Q: The target is a type II toxin-antitoxin system RelE/ParE family toxin: MKVKIHPKALATIDAISDFVESKNTKGSGRRYAMRFKATILKLAIPNIDYPVCHHPTLAQFKYSCSHFNDWVIVFKVNQNKELVVYEIIHASLLG

The starting binder is this nanobody: EVQLLESGGGEVQPGGSLRLSCAASGFTLSDYTMSWYRQAPGKQREWVSTISHIGLIVYAESVKGRFTISRDNAKNTLYLQMSSLRAEDTAVYYCAASSAGLFQPLRHGPRAIDYWGQGTLVTVKP

Modelled complex:
């Protein structure tokens, strides 16, 4: 199963990486981003049905959710059986 | 040329309602994270509400339940429906667009904004 990450979601991972780097040791941001992207790649499990998110707006548009630490990964599987990550949101913002 | 043009501001009694509009040109509004900010006299510009490119909506705690952000993609226009208005809502309201995802405008505030409108004044009478 192919995985695609929307440019806005990629930009968010980069911004999180920069924040982690600014608060921690050299290279920490890069390692955090690598773990984040690895988690996203592991979401792509063949022949699995992904339940929609509980959040009303995300459910309305049939988005699925997963987590990396306190970050919510918003994704769909498209018609070509590709997993596309559309947004990354801190869990505290989803209330 | 990118432009954001706010309208709909004016004077209103406490408890009243106003609807602000922000007409966007030079870009497709639904491709951006769109926000409303406001600035009261002598204060820093503060975040009010955001709608992300996937339609996720968030509000500042001070306006939650009273304000509603929405967009009309066919008209390339952002809206802010304000109700139960209070004196502390008096401010110049700004439409804002960011090419980043939702996290950056909420985390970094005005510094994460690519384009600003000129603002529209909302005055809630004492």
């Amino acid at each position: 199963m192919k995985v695609k990450i929307h440019p806005k979601a990629l930009a968010t991972i980069d911004a999180i990486s920069d924040f982690v780097e600014s608060k921690n040791t050299k290279g920490s941001g890069r390692r955090y981003a690598m773990r984040f992207k690895a988690t996203i790649l592991k979401l792509a499990i063949p022949n699995i049905d992904y339940p929609v998110c509980h959040h009303p707006t995300l459910a309305q548009f049939k988005y699925s959710c997963s987590h990396f630490n306190d970050w919510v990964i918003v994704f769909k599987v498209n018609q070509n059986k590709e997993l596309v990550v559309y947004e990354i949101i801190h869990a505290s913002l989803l209330g | 040329e990118v432009q954001l043009l706010e309208s709909g501001g004016g004077e209103v009694q406490p408890g009243g309602s106003l609807r602000l509009s922000c007409a966007a040109s030079g870009f497709t509004l639904s491709d951006y994270t769109m926000s409303w900010y406001r600035q009261a006299p002598g204060k820093q510009r503060e975040w009010v509400s955001t709608i992300s490119h996937i339609g996720l909506i968030v509000y500042a705690e001070s306006v939650k339940g009273r304000f509603t952000i929405s967009r009309d993609n066919a008209k390339n226009t952002l809206y802010l429906q304000m109700s139960s208005l209070r004196a502390e809502d008096t401010a110049v309201y700004y439409c804002a667009a960011s090419s980043a995802g939702l996290f950056q405008p909420l985390r970094h505030g005005p510094r994460a904004i690519d384009y600003w409108g000129q603002g529209t004044l909302v005055t809630v009478k004492p």

Where do they meet?

A: The site spans target helices bearing K8, A11, A15, F19 and L93, and strands bearing W71, V74 and Y86 through H90. Numbering is sequential along each chain. All structures and binding outcomes here are predictions, with no measurements behind them. Each variant is compared with the parent, the best design so far.

Q: How does the F103Y variant bind compared with the starting design?

A: It is predicted to bind about as well, so the parent stays. Either CDR3 ring rests against target T12, A15, I16 and W71, and the hydroxyl makes no evident difference here.

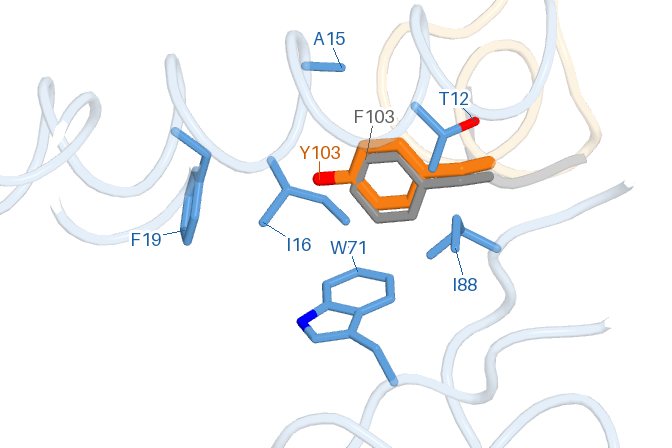
F103Y, with the old side chain gray, the new one orange, and target T12, A15, I16, F19, W71 and I88 blue. In every panel, a dashed line is a polar contact in that particular model; the discussion ignores those that don't recur across predictions.

Q: If the parent acquires R107H, which way does binding move?

A: Probably nowhere, by the prediction, so R107 stays. Histidine and arginine both lie against target F19 from this CDR3 position.

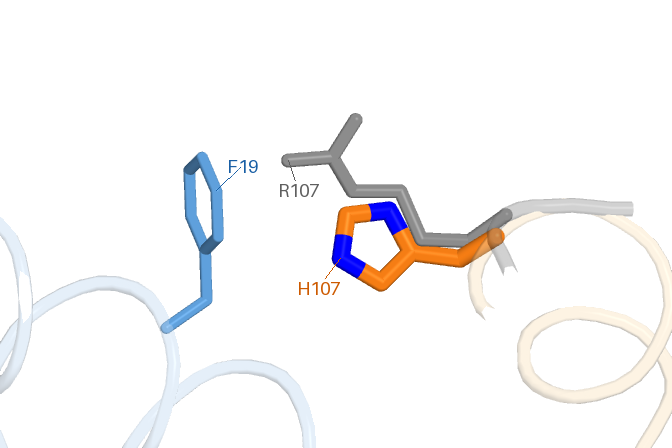
R107H beside target F19.

Q: What would you anticipate from I54L?

A: A predicted decline. In CDR2, I54 fits against target Y63, V74 and E87, while the leucine variant cannot be placed reliably. Both are hydrophobic, so the branching may matter.

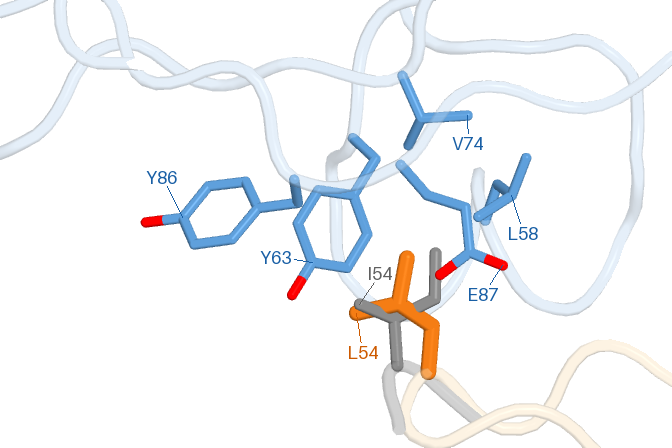
I54L with target L58, Y63, V74, Y86 and E87.

Q: Would S99R compromise the binder's hold?

A: Yes, the modelled hold weakens. S99 in CDR3 makes a backbone hydrogen bond to target K8, and with arginine the pose is uncertain. A long, positive side chain may sit badly beside that lysine.

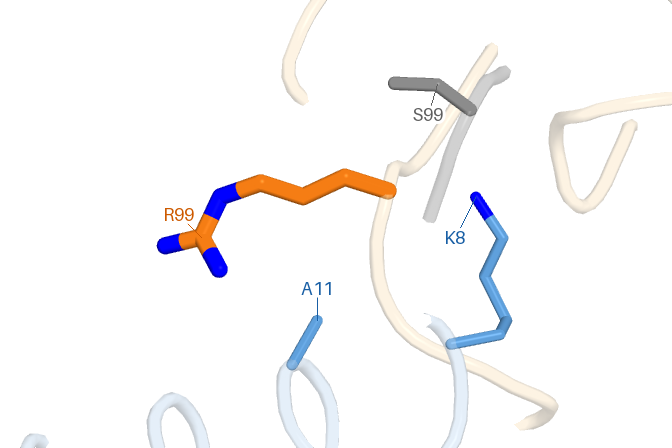
S99R near target K8 and A11.

Q: Is D31T expected to increase affinity?

A: No, a decrease is expected. D31 in CDR1 also hydrogen-bonds to target K8 through its backbone. Threonine leaves the docking unclear, perhaps because the negative charge helps attract the lysine.

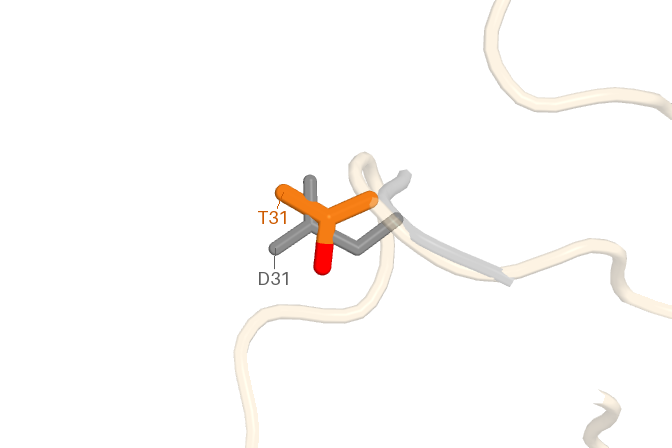
D31T, with no target residue close enough to draw.

Q: How does A100L/Q104L compare with the parent?

A: It is predicted to bind far more tightly and becomes the parent. In CDR3, L104 gives up glutamine's hydrogen bond to the target A11 backbone but stays against A15. L100 only grazes target K8, as alanine does, and now A11.

Elsewhere, binder H53 gains target E87, binder I54 gains target Y86, and binder F103 trades target T12 and A15 for H90. Leucine plausibly suits this alanine-bearing helix face, though neither swap can be credited alone.

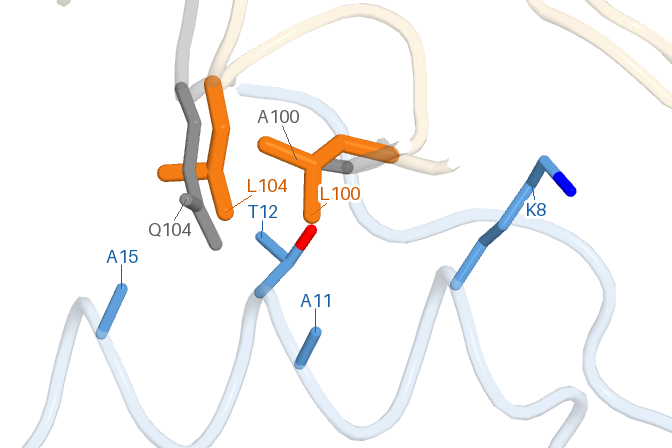
A100L/Q104L with target K8, A11, T12 and A15.

Q: Where would L104W take binding?

A: Sharply downward in the prediction. L104 rests on target A15, whereas the tryptophan variant finds no dependable placement. The large ring may not fit against the helix.

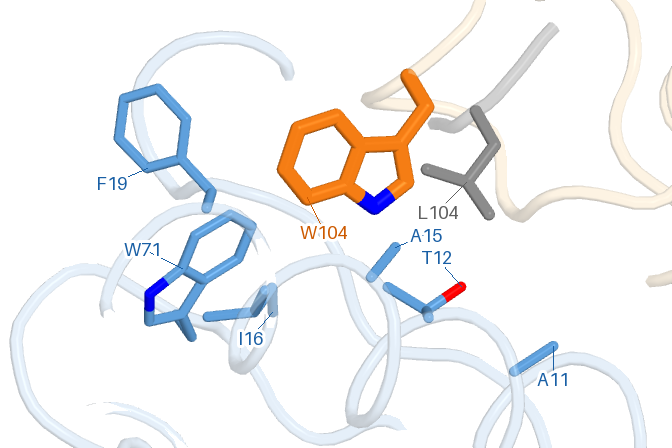
L104W with target A11, T12, A15, I16, F19 and W71.

Q: What outcome would you expect from G55I?

A: A computed decline. This CDR2 glycine only brushes target T57 and F61. Isoleucine packs against F61, but binder I54 loses target Y86, suggesting that the added bulk or stiffness disturbs the loop.

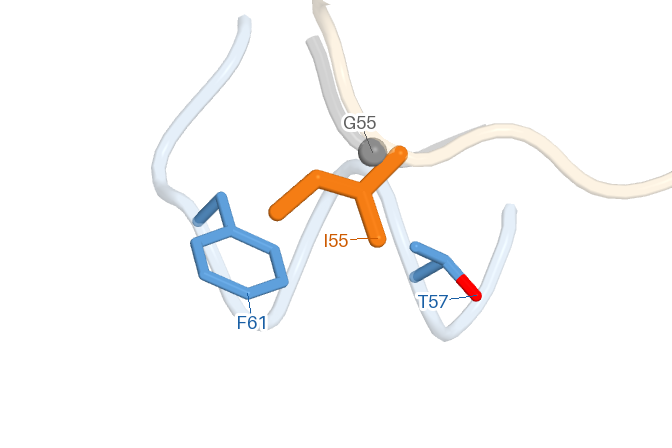
G55I beside target T57 and F61.

Q: Would H53F/L100A loosen the hold?

A: Yes, severely, the prediction says, and no clear pose remains. Binder H53 touches target H6, K8 and E87 and hydrogen-bonds to the Y86 backbone, a bond phenylalanine's ring cannot make. L100 only skims target K8 and A11, so losing histidine seems the likelier cause, but the effects are not separated.

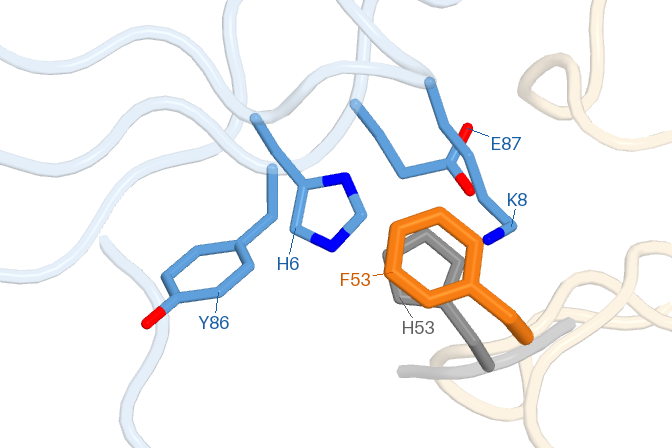
H53F with target H6, K8, Y86 and E87.

Q: Should Y32F/I54D raise affinity?

A: No, a large decrease is expected, with the binding geometry unresolved. Y32 in CDR1 hardly reaches target K8, while binder I54 nestles among target Y63, V74, Y86 and E87. Aspartate would put a negative charge in a largely hydrophobic patch beside a glutamate, although the lost tyrosine hydroxyl could also contribute.

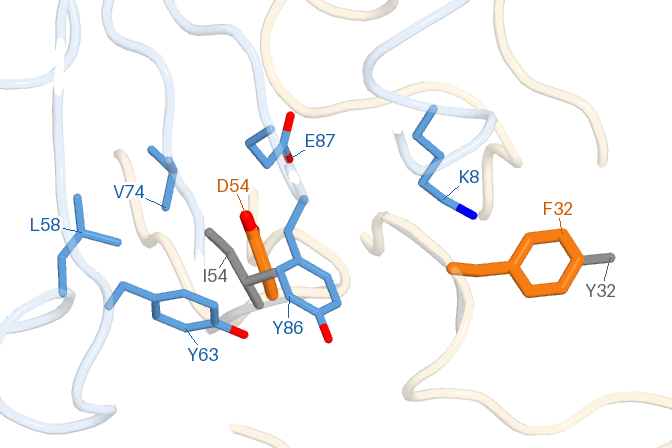
Y32F/I54D laid onto the parent's pose, with target K8, L58, Y63, V74, Y86 and E87.

Q: How does the R107M variant bind?

A: Far more weakly, as modelled, and without a trustworthy pose. R107 only brushes target F19 in this parent, so the contacts do not explain the drop. Since histidine is tolerated in the starting design, polarity may matter.

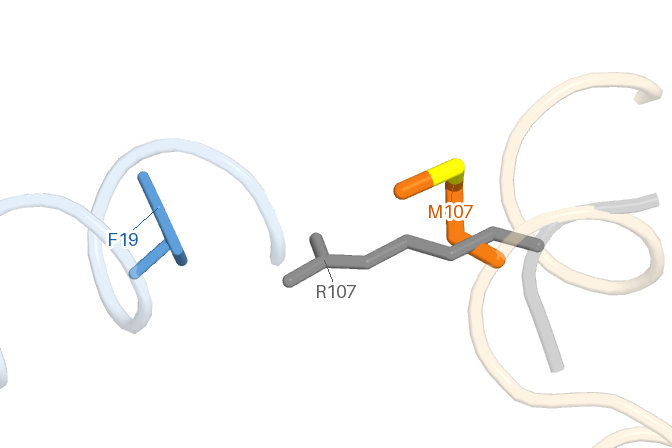
R107M beside target F19.

Q: If this parent acquires F103Y, which way does binding go?

A: Upward, by the prediction, and the swap is kept. Both rings contact target W71, H90 and L93, while binder I54 loses target Y86. The ring has different neighbours than in the starting design, which may be why the hydroxyl now helps, but no new contact explains it.

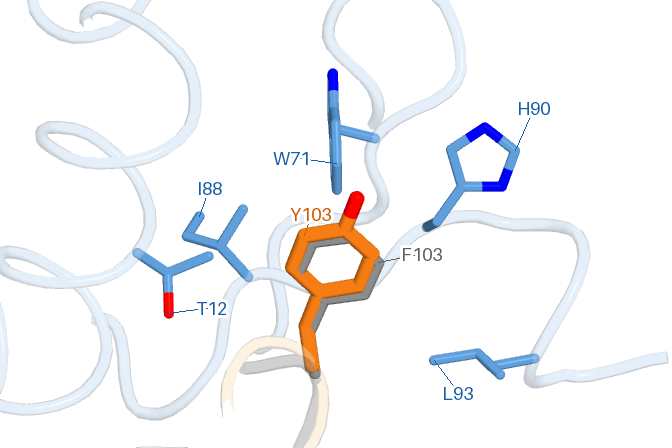
F103Y with target T12, W71, I88, H90 and L93.

Q: What do you anticipate from H108R?

A: A predicted improvement, also carried forward. This CDR3 histidine has no steady target contact. Arginine just reaches target A15, and binder I54 regains target Y86, so the benefit may be indirect.

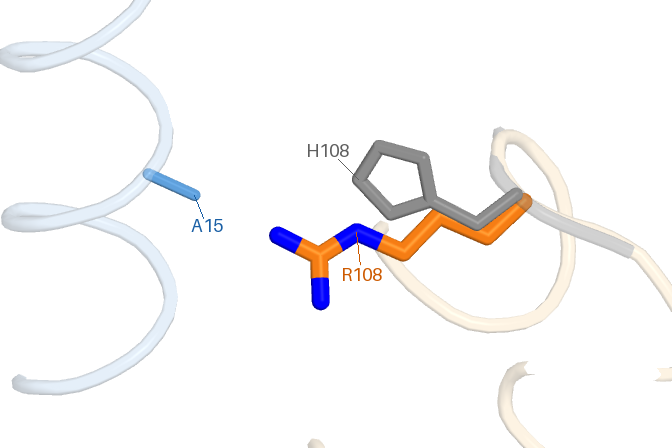
H108R near target A15.

Q: Would P105A compromise the hold?

A: Unlikely; the computed hold tightens, and this becomes the parent. Neither residue makes a lasting contact with the target. Removing proline's backbone constraint may let CDR3 settle better.

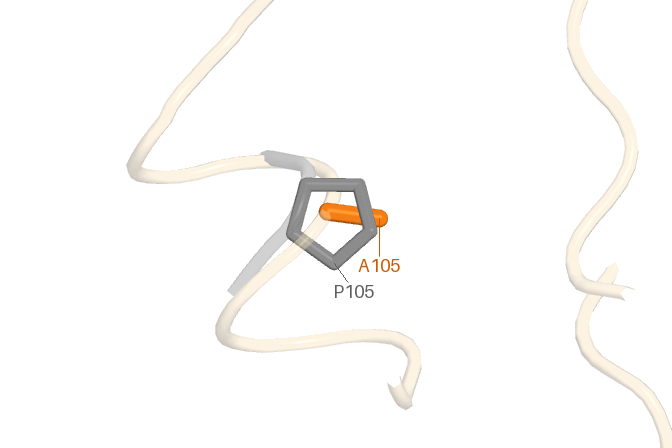
P105A, with no target residue close enough to draw.

Q: Is L100A/L104G expected to increase affinity?

A: No, a large decrease is expected. Binder L104 covers target A11, T12 and A15, while glycine scarcely reaches A15. Position 100 makes only glancing contact either way. Binder Y103 shifts from target H90 and L93 to A15 and I16, and binder R107 settles on target F19. Losing leucine's packing at 104 plausibly rearranges the loop, though L100A may share the cost.

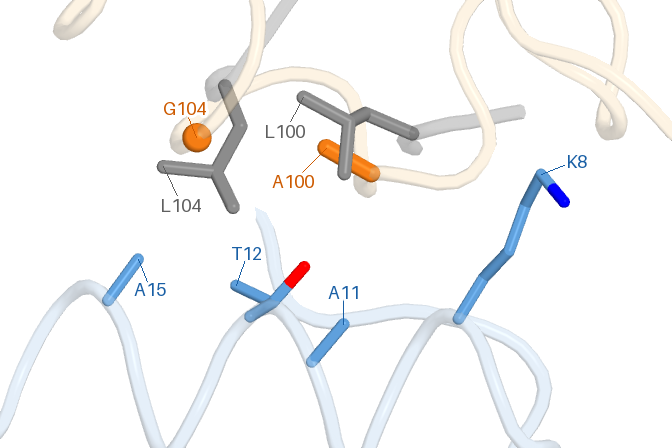
L100A/L104G with target K8, A11, T12 and A15.

Q: How does L102R compare with the parent?

A: It is predicted to bind far more weakly. L102 in CDR3 makes a backbone hydrogen bond to target E87 and leans on L93. Arginine yields no convincing pose despite the nearby glutamate, suggesting that hydrophobic fit matters more than a possible charge pair.

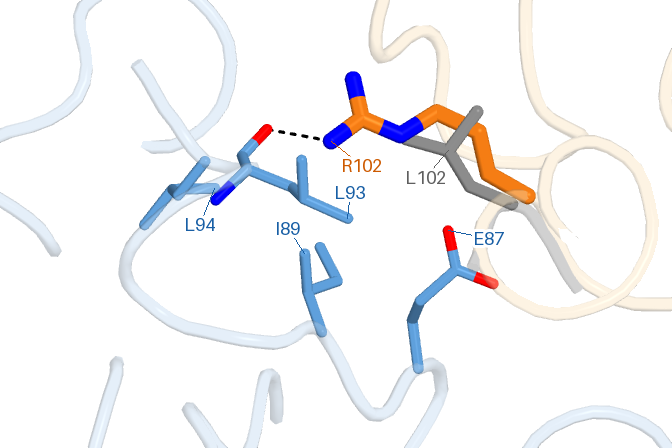
L102R with target E87, I89, L93 and L94.

Q: Which design is best overall?

A: The one carrying A100L/F103Y/Q104L/P105A/H108R, all in CDR3. It is predicted to bind far better than the start, with a confidently modelled interface: EVQLLESGGGEVQPGGSLRLSCAASGFTLSDYTMSWYRQAPGKQREWVSTISHIGLIVYAESVKGRFTISRDNAKNTLYLQMSSLRAEDTAVYYCAASSLGLYLALRRGPRAIDYWGQGTLVTVKP

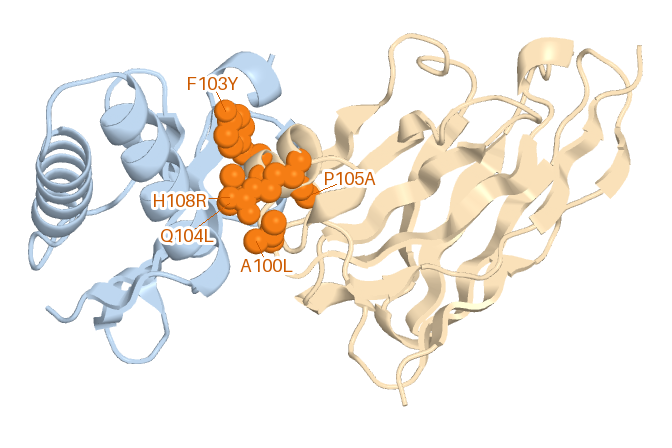
The final complex, with the target pale blue, the binder pale orange and the changed side chains as orange spheres.

Q: What does this target want from a binder?

A: The predictions favor hydrophobic packing supported by hydrogen bonds. In CDR2, they favor isoleucine at 54 against target Y63 and V74, and histidine at 53 bonding to the target Y86 backbone. Binder L56, never varied, covers target L58, I89 and L94. Binder D31 and S99 hold target K8 through their backbones.

In CDR3, they favor leucine at 102 by target E87 and L93, leucine at 104 on the helix around target A15, and, with L100 and L104 present, tyrosine at 103 against target W71, H90 and L93. Alanine at 105 and arginine at 108 help with little or no direct contact.

They disfavor arginine at binder 99 or 102, threonine at 31, leucine at 54, isoleucine at 55, tryptophan at 104 and methionine at 107. Phenylalanine at 53, aspartate at 54 and glycine at 104 also look unfavorable, though only on the evidence of paired swaps.